# Swaps in a minibinder against acyl-coenzyme A thioesterase 13

The target is acyl-coenzyme A thioesterase 13 isoform X2, from Schizophora.

Target sequence: MFKVTGGGDGRCIGEFRVAKSHLNAAGTLHGGFIATIVDHVTSYALMSTDSHPGTSVDLRVSYMSPAKESDDVIVDATTLKVGKSLAFIDCVLRKKSDGTIIAKGGQTKYVNFKK

Starting binder: MRVVRAREFRFREPNASVVIRVSRYDDDTVSIDIDFLAVEPVFGELFDLSGRFDRMSRRRAVRHIRAHSSFFFLDYGFDLSDLEREVVRFLLRR

Predicted structure:
Amino acid sequence: MFKVTGGGDGRCIGEFRVAKSHLNAAGTLHGGFIATIVDHVTSYALMSTDSHPGTSVDLRVSYMSPAKESDDVIVDATTLKVGKSLAFIDCVLRKKSDGTIIAKGGQTKYVNFKK
Amino acid sequence: MRVVRAREFRFREPNASVVIRVSRYDDDTVSIDIDFLAVEPVFGELFDLSGRFDRMSRRRAVRHIRAHSSFFFLDYGFDLSDLEREVVRFLLRR
């Protein structure tokens, strides 16, 4: 289960524990699951501004270190800019135990919707 | 600041539970507490998304509610339009 633990004003911080259902065949945290986390958490961070949640233009993830079953992962997303048409949000996943960066990513979202 | 009206709004389905609590204050501002628990459709992961938005104008609050309704639909597939309408009506009445 992913749970929001803090945020607001363009930021969303949350965490989850790596379970068996999150693992790839090699027994590490699945890259596709990380991308899903980045997508949802960056969108939620954006909503904590006055912006429409928008639709994805670009979803980016760079995978830097593996995570294993029972690791606690902190997810920290921050809205960098909300323009008229485009919003930019960054996201970092870290191991809670020692701060190791698991992945960095973010989204560019189209936000020019009727108010 | 004193609460002059408060109301709770609920949406429930097998894979989603949304509770929105609105407090209206005597200075015409509002606070909104949203509890959102839903299963996302790609991996079946349970997301507990909670937010508190304090001391905003009623018009800004309407924008936040509509943004959340859009997000829940686009990312989780749950239609909150009835809930949204009820909350918006409460936010905008005198």
């Amino acid at each position: 289960m992913f749970k929001v633990t803090g945020g607001g004003d363009g930021r969303c911080i949350g965490e989850f524990r790596v379970a068996k259902s999150h693992l790839n065949a090699a027994g590490t945290l699945h890259g596709g699951f990380i991308a899903t986390i980045v997508d949802h958490v960056t969108s939620y961070a954006l909503m904590s501004t006055d912006s429409h949640p928008g639709t994805s233009v670009d979803l980016r993830v760079s995978y830097m270190s593996p995570a294993k079953e029972s690791d606690d992962v902190i997810v920290d997303a921050t809205t960098l800019k909300v323009g008229k048409s485009l919003a930019f949000i960054d996201c970092v996943l870290r191991k809670k135990s020692d701060g190791t960066i698991i992945a960095k990513g973010g989204q560019t979202k189209y936000v020019n919707f009727k108010k | 600041m004193r609460v002059v009206r408060a109301r709770e709004f609920r949406f429930r389905e097998p894979n989603a539970s949304v509770v929105i609590r609105v407090s209206r204050y005597d200075d015409d501002t509002v606070s909104i507490d949203i509890d959102f628990l839903a299963v996302e459709p790609v991996f079946g992961e349970l997301f507990d998304l909670s937010g508190r938005f304090d001391r905003m104008s009623r018009r800004r609050a309407v924008r936040h509610i509509r943004a959340h309704s859009s997000f829940f639909f686009l990312d989780y597939g749950f239609d909150l339009s009835d809930l949204e309408r009820e909350v918006v009506r409460f936010l905008l009445r005198r």

All structures and effects described here are computed from models of the binding interface, and none is measured.

## Trial 1: D48E

Binder Asp48, on strand 4, forms backbone hydrogen bonds with target Phe2 and Val4 and rests against Lys3. The predicted effect of glutamate is positive, and this design becomes the baseline.

Glu48 keeps those contacts and reaches target Met1, while binder His68 gains a hydrogen bond to target Tyr44. The longer side chain may help by holding the charge farther from the paired backbones.

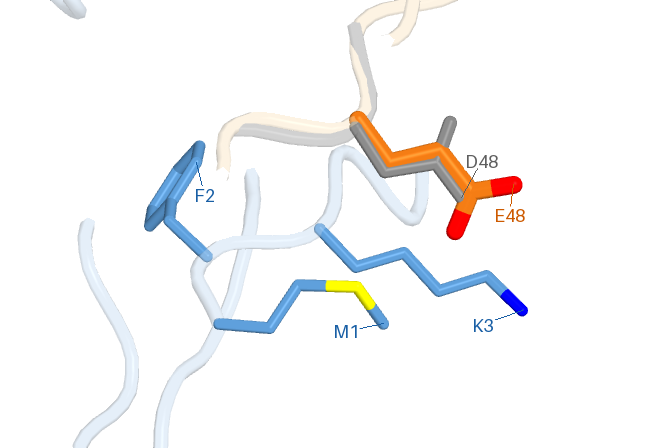
D48E beside target Met1, Phe2 and Lys3, with the old side chain gray, the new one orange and target residues blue. Here and below, any dashes link polar atoms that lie close in one sampled model; a bond that most other predictions lack is treated as absent in the text.

## Trial 2: E45Q and F47V

On strand 4, binder Glu45 hydrogen-bonds to target His22 and the Met1 backbone and touches Phe33. Binder Phe47 lies against target Phe2, Ile37 and His40. With both swaps, predicted binding is much weaker, so the baseline stays.

Gln45 keeps only the His22 hydrogen bond, and Val47 merely grazes target Phe2. Valine is probably too small to fill the ring's place, though either swap could contribute.

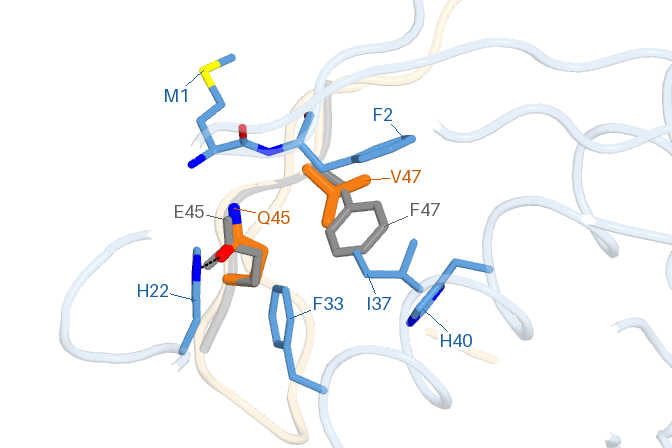
E45Q and F47V with target Met1, Phe2, His22, Phe33, Ile37 and His40.

## Trial 3: F43L

Binder Phe43 sits in a loop and covers Gly32, Phe33 and Thr36 on a target helix. Leucine is predicted to diminish binding and is not kept.

Leu43 still meets target Phe33 and Thr36 but misses Gly32. A broad, flat ring likely fits better over the shallow surface that glycine leaves on a helix.

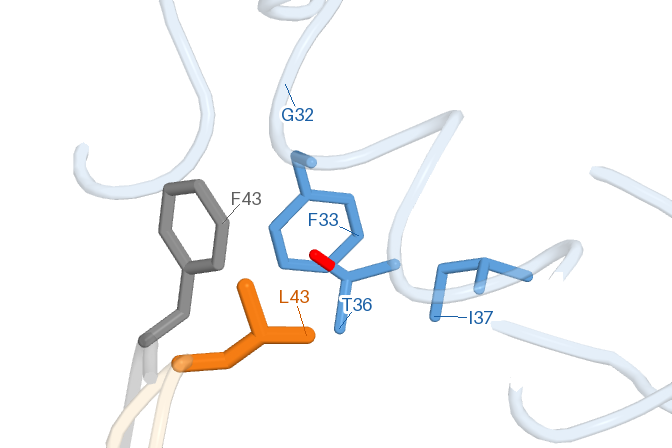
F43L with target Gly32, Phe33, Thr36 and Ile37.

## Trial 4: E45M and E48D

This trial replaces binder Glu45, the hydrogen-bond partner of target Met1 and His22, and returns binder Glu48, beside target Met1 and Lys3, to aspartate. The pair is expected to reduce affinity and is dropped.

Met45 touches target Met1, Phe2, Phe16, His22 and Phe33 but makes no hydrogen bonds. Asp48 keeps the backbone pairing, while binder Gly51 and His68 lose their bonds to target Tyr44. The added nonpolar contact apparently cannot offset the lost bonds and the reversal of trial 1.

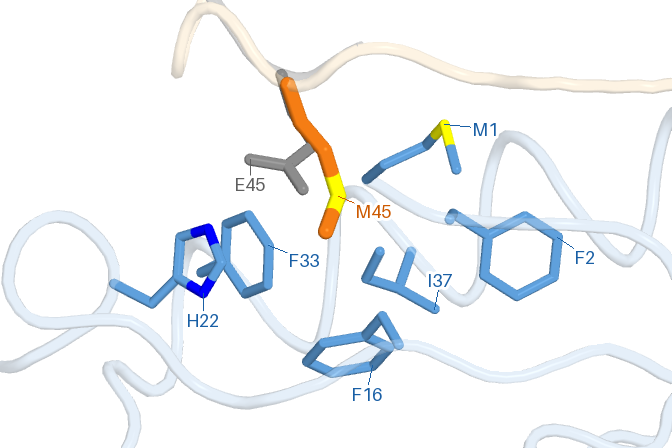
E45M with target Met1, Phe2, Phe16, His22 and Phe33.

## Trial 5: D75Q

Binder Asp75, on helix 1, lies near another negative charge, target Asp39. Predicted binding is about the same with glutamine, and the baseline stands.

Gln75 removes the like-charge pairing and hydrogen-bonds to target His40. Relieving that repulsion seems insufficient by itself.

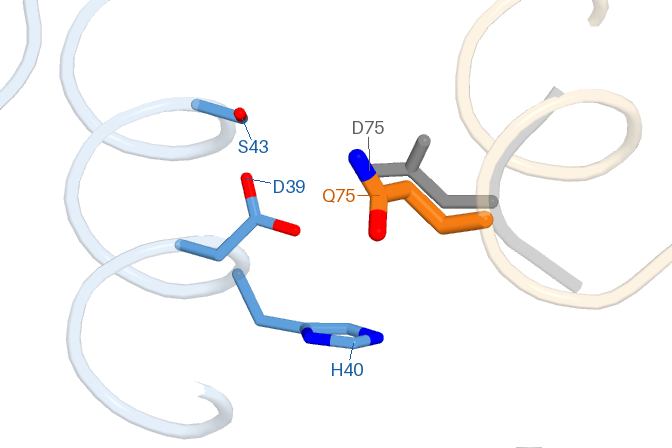
D75Q with target Asp39, His40 and Ser43.

## Trial 6: E40D

Binder Glu40, on strand 3, only brushes target Thr36 and His40. Shortening it has a negative predicted effect, so glutamate stays.

Binder Asp40 and Asp75 both gain hydrogen bonds to target His40, while binder Tyr76 loses its own. The tyrosine's bond may be the more valuable arrangement, so a new hydrogen bond is not automatically a gain.

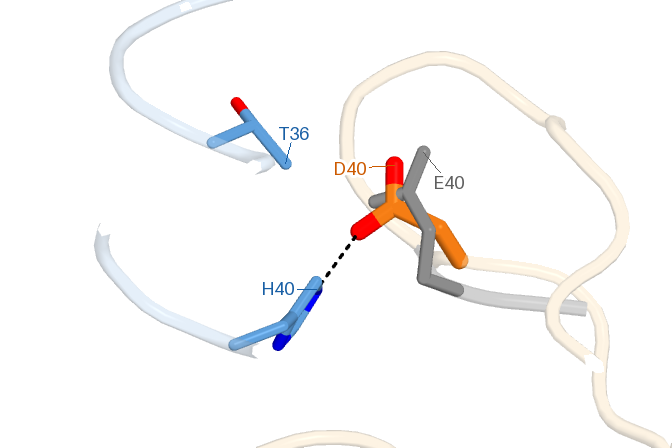
E40D with target Thr36 and His40.

## Trial 7: F47D and F71H

Binder Phe47 contacts target Phe2, Ile37 and His40, and binder Phe71, on helix 1, nestles among target Ser43, Tyr44, Met47 and Pro53. The swaps are predicted to diminish binding sharply, and neither is kept.

The binder cannot be placed reliably, so its new contacts are unknown. Burying charged or polar groups in two largely nonpolar patches probably costs too much, as they must shed water to fit.

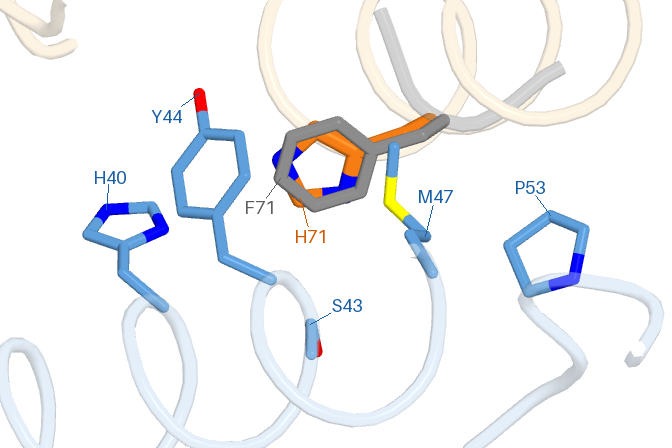
F71H with target His40, Ser43, Tyr44, Met47 and Pro53.

## Trial 8: F47W

A larger ring replaces binder Phe47 against target Phe2, Ile37 and His40. Predicted binding is weaker, and the baseline keeps phenylalanine.

Trp47 retains those partners and reaches target Val41, but binder Leu49 loses touch with target Phe2. The extra bulk may disturb the fit of the neighboring strand residues.

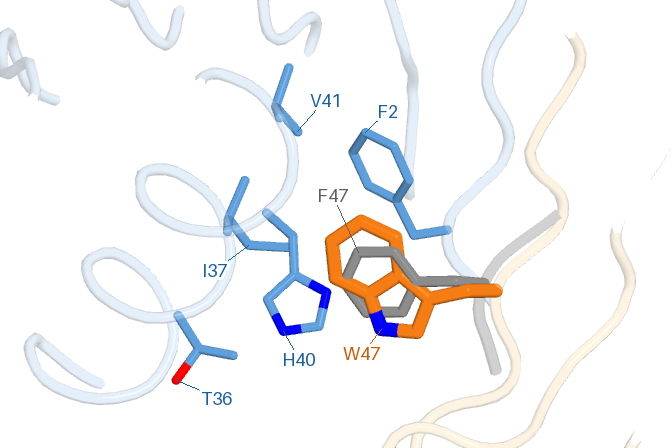
F47W with target Phe2, Ile37, His40 and Val41.

## Trial 9: E48S

Binder Glu48 touches target Met1 and Lys3 and pairs with the backbone of Phe2 and Val4. The predicted effect of serine is roughly neutral, leaving the baseline as it is.

Ser48 gives up Met1 but keeps the rest. This suggests that the backbone does most of the work here, with no need for a long or charged side chain.

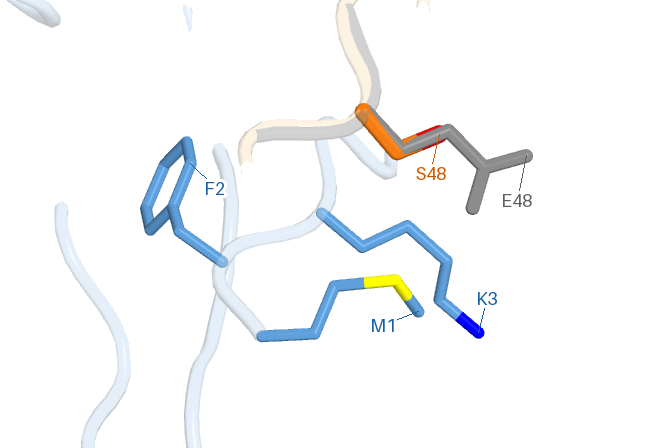
E48S with target Met1, Phe2 and Lys3.

## Trial 10: L74F

Binder Leu74, on helix 1, makes only glancing contact with target Gly54. Phenylalanine is expected to leave affinity essentially unchanged and is not adopted.

Phe74 finds no consistent partner on the target, so its larger surface probably goes unused.

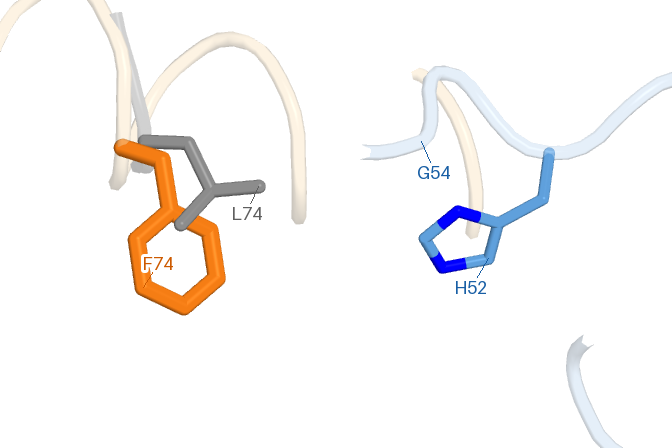
L74F with target His52 and Gly54.

## Trial 11: E40D and E48T

Binder Glu40 skims target Thr36 and His40, while binder Glu48 pairs with target Phe2 and Val4 and touches Met1 and Lys3. The predicted effect is strongly negative, and both swaps are discarded.

Asp40 remains peripheral. Thr48 touches only target Met1 and loses the backbone pairing, and binder Glu45 loses its bond to Met1. E40D is already unfavorable alone, but the larger drop suggests that threonine, branched next to the backbone, upsets strand 4 in this combination.

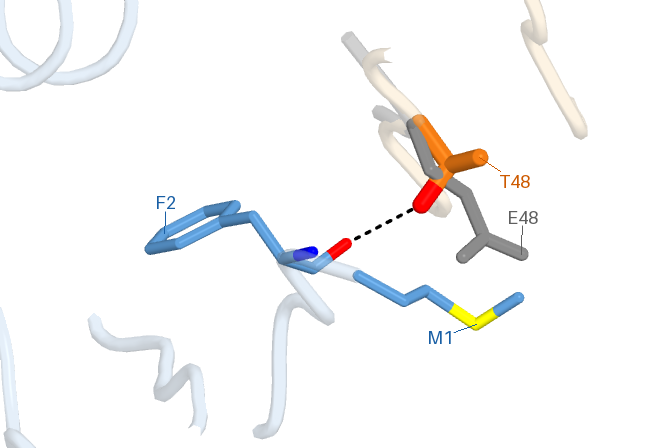
E48T with target Met1 and Phe2, the old binder laid onto the new pose.

## Trial 12: E45Y and F47M

Binder Glu45 bonds to target Met1 and His22, and binder Phe47 sits against target Phe2, Ile37 and His40. These swaps are expected to reduce affinity, so the baseline holds.

Tyr45 leans on target Phe33 and Ile37 without either hydrogen bond, while Met47 keeps Phe2 and His40 but loses Ile37. Both the missing bonds and the loss of the ring at binder position 47 are plausible causes.

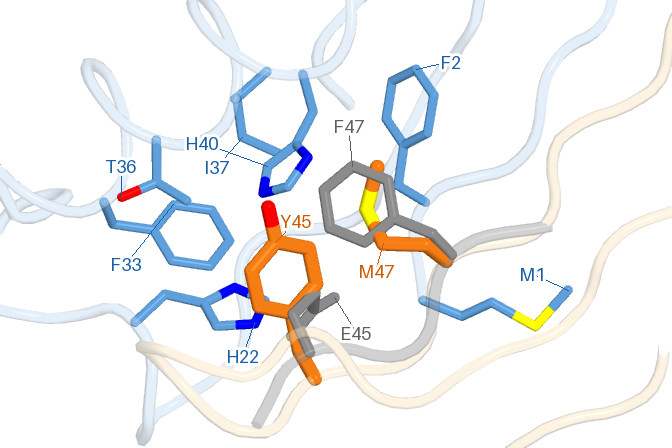
E45Y and F47M with target Met1, Phe2, His22, Phe33, Ile37 and His40.

## Trial 13: F53I and A67V

Binder Phe53, on strand 4, touches target Ser48. Binder Ala67, on helix 1, just reaches target Met47, Ser51 and Pro53. Predicted binding is weaker with the pair, which is set aside.

Ile53 has no lasting target contact. Val67 presses against target Met47, Asp50 and Ser51, and binder Arg63 bonds to the Asp50 backbone, but binder His68 loses target Tyr44. The gains along the target loop apparently fail to cover the losses on the adjoining helix.

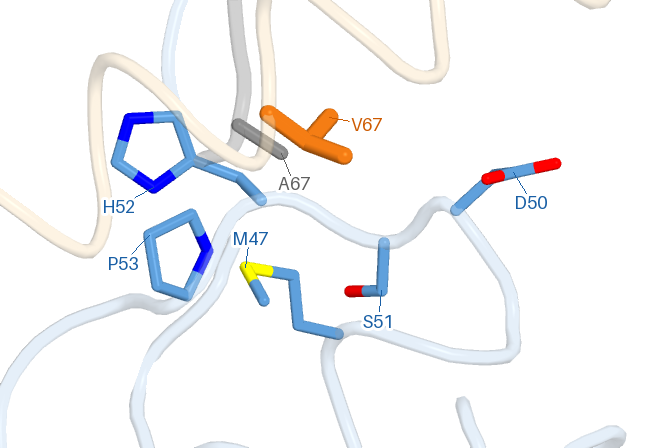
A67V with target Met47, Asp50, Ser51 and Pro53.

## Trial 14: F71Y and F73R

On helix 1, binder Phe71 contacts target Ser43, Tyr44, Met47 and Pro53, whereas binder Phe73 has no regular target partner. Predicted binding hardly changes, and the baseline is retained.

Tyr71 preserves the ring's contacts and adds a hydrogen bond to the backbone of target His40, while Arg73 stays out of the interface. The site appears to tolerate a hydroxyl on the ring.

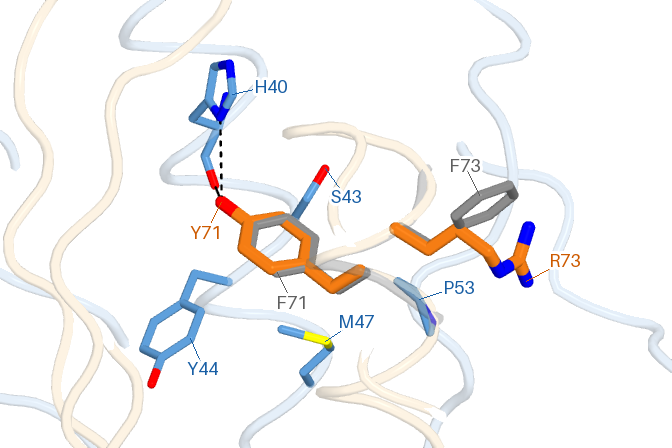
F71Y and F73R with target His40, Ser43, Tyr44, Met47 and Pro53.

## Trial 15: F36M and D75K

Binder Phe36, on strand 3, makes no stable contact with the target, and binder Asp75 sits near the like charge of target Asp39. Together the swaps are predicted to boost binding, and both enter the baseline.

Met36 reaches target Tyr44. Lys75 forms a salt bridge with target Asp39 and lies against His40, although the positive target Lys109 is close. Turning repulsion into attraction could explain why this pair helps where D75Q does not, but methionine's new contact may matter as much.

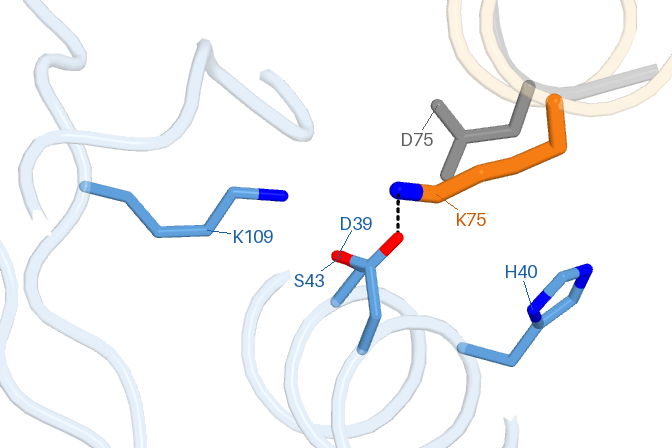
D75K with target Asp39, His40, Ser43 and Lys109.

## Trial 16: R66W and L74S

On helix 1, binder Arg66 has no persistent target contact, and binder Leu74 grazes target Gly54. The swaps are expected to enhance affinity, and both are carried forward.

Trp66 lies against target His52, Phe113, Lys114 and Lys115, while Ser74 has no steady partner. Binder Ser70 gains a hydrogen bond to target His52, binder His64 one to the target Met47 backbone, and binder Glu84 a salt bridge to target Lys115. The large ring likely extends the interface onto the target's C-terminal tail, though neither swap is tested alone.

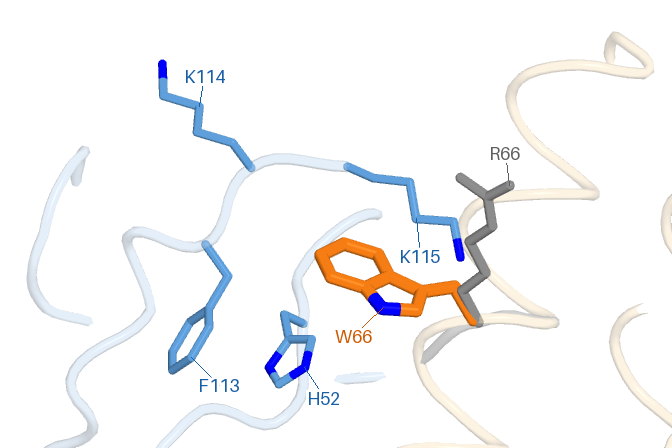
R66W with target His52, Phe113, Lys114 and Lys115.

## Trial 17: F71L and K75E

Binder Phe71 fits among target Ser43, Tyr44, Met47 and Pro53, and binder Lys75 pairs with target Asp39. Predicted binding is far weaker after the swaps, so the baseline stays.

Leu71 loses Ser43, Glu75 puts a negative charge back beside Asp39, and binder Trp66 slips off target His52. Poorer filling and charge repulsion probably add up.

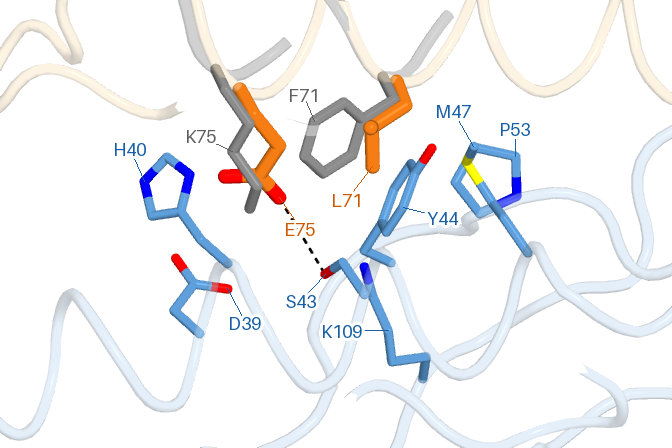
F71L and K75E with target Asp39, Ser43, Tyr44, Met47 and Pro53.

## Trial 18: E48N

In this baseline, binder Glu48 pairs with the backbone of target Phe2 and Val4 and touches Lys3. Asparagine has no appreciable predicted effect, and glutamate remains.

Asn48 makes the same contacts. As with serine, an uncharged side chain seems adequate while the backbone pairing survives.

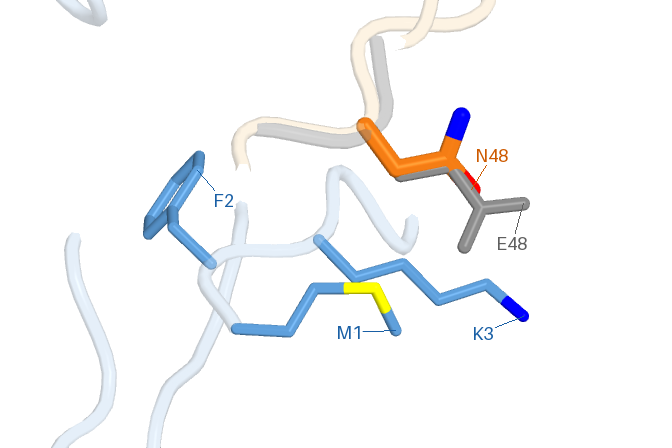
E48N with target Met1, Phe2 and Lys3.

## Trial 19: A67N and K75L

Binder Ala67 lightly touches target Met47, Ser51, His52 and Pro53, while binder Lys75 bridges to target Asp39 and rests on His40. The predicted effect is negative, and neither swap is kept.

Asn67 hydrogen-bonds to the backbone of target Asp50 and Ser51, and Leu75 keeps only His40. Binder Trp66 loses target His52 and Phe113. The missing salt bridge and the loosened tryptophan may outweigh the new bonds.

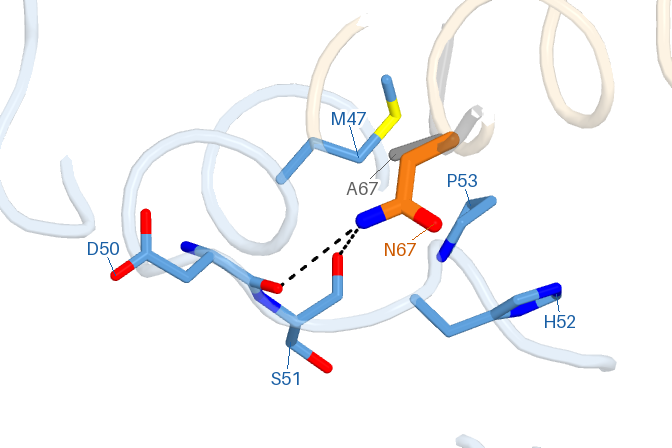
A67N with target Met47, Asp50, Ser51, His52 and Pro53.

## The best design

The best design is the baseline set in trial 16, carrying F36M, D48E, R66W, L74S and D75K. Its predicted binding is much stronger than that of the start, and its interface is modelled with confidence.

Final binder: MRVVRAREFRFREPNASVVIRVSRYDDDTVSIDIDMLAVEPVFGELFELSGRFDRMSRRRAVRHIWAHSSFFFSKYGFDLSDLEREVVRFLLRR

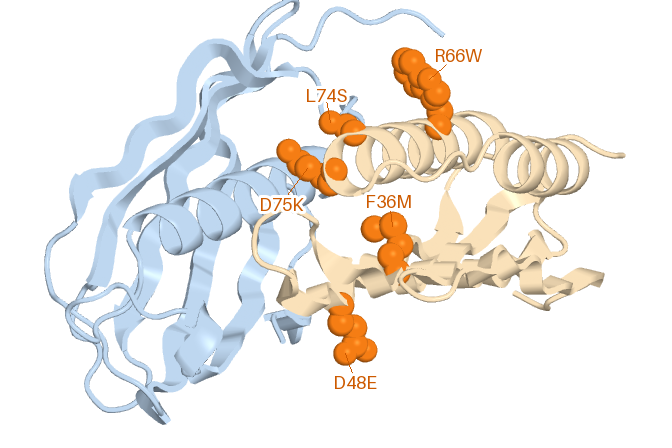
The whole final complex, with the target pale blue, the binder pale orange and side chains that differ from the start as orange spheres.

## What this target wants from a binder

The predictions favor a binder strand paired with the backbone of target Phe2 and Val4, through binder positions 46 and 48. Glutamate, serine and asparagine serve about equally at 48. Aspartate does less well, and threonine may break the pairing. At binder position 45, glutamate bonds to target Met1 and His22, and every replacement fares worse, though always alongside another swap.

Aromatic rings appear to carry the nonpolar core. The models prefer binder Phe43 over target Gly32 and Phe33, binder Phe47 against target Phe2 and Ile37, and phenylalanine or tyrosine at binder position 71 against target Tyr44, Met47 and Pro53.

Around that core, they favor binder Lys75 opposite target Asp39, binder Met36 at target Tyr44, and binder Trp66 against target His52 and the C-terminal tail. Each arrives as part of a pair, so its individual share is uncertain.

The predictions argue against smaller or strongly polar replacements for the core rings, tryptophan at binder position 47, aspartate at 40, and probably a negative charge at 75. Added contacts, such as those from larger side chains at binder position 67, do not pay off in designs that also give up established ones.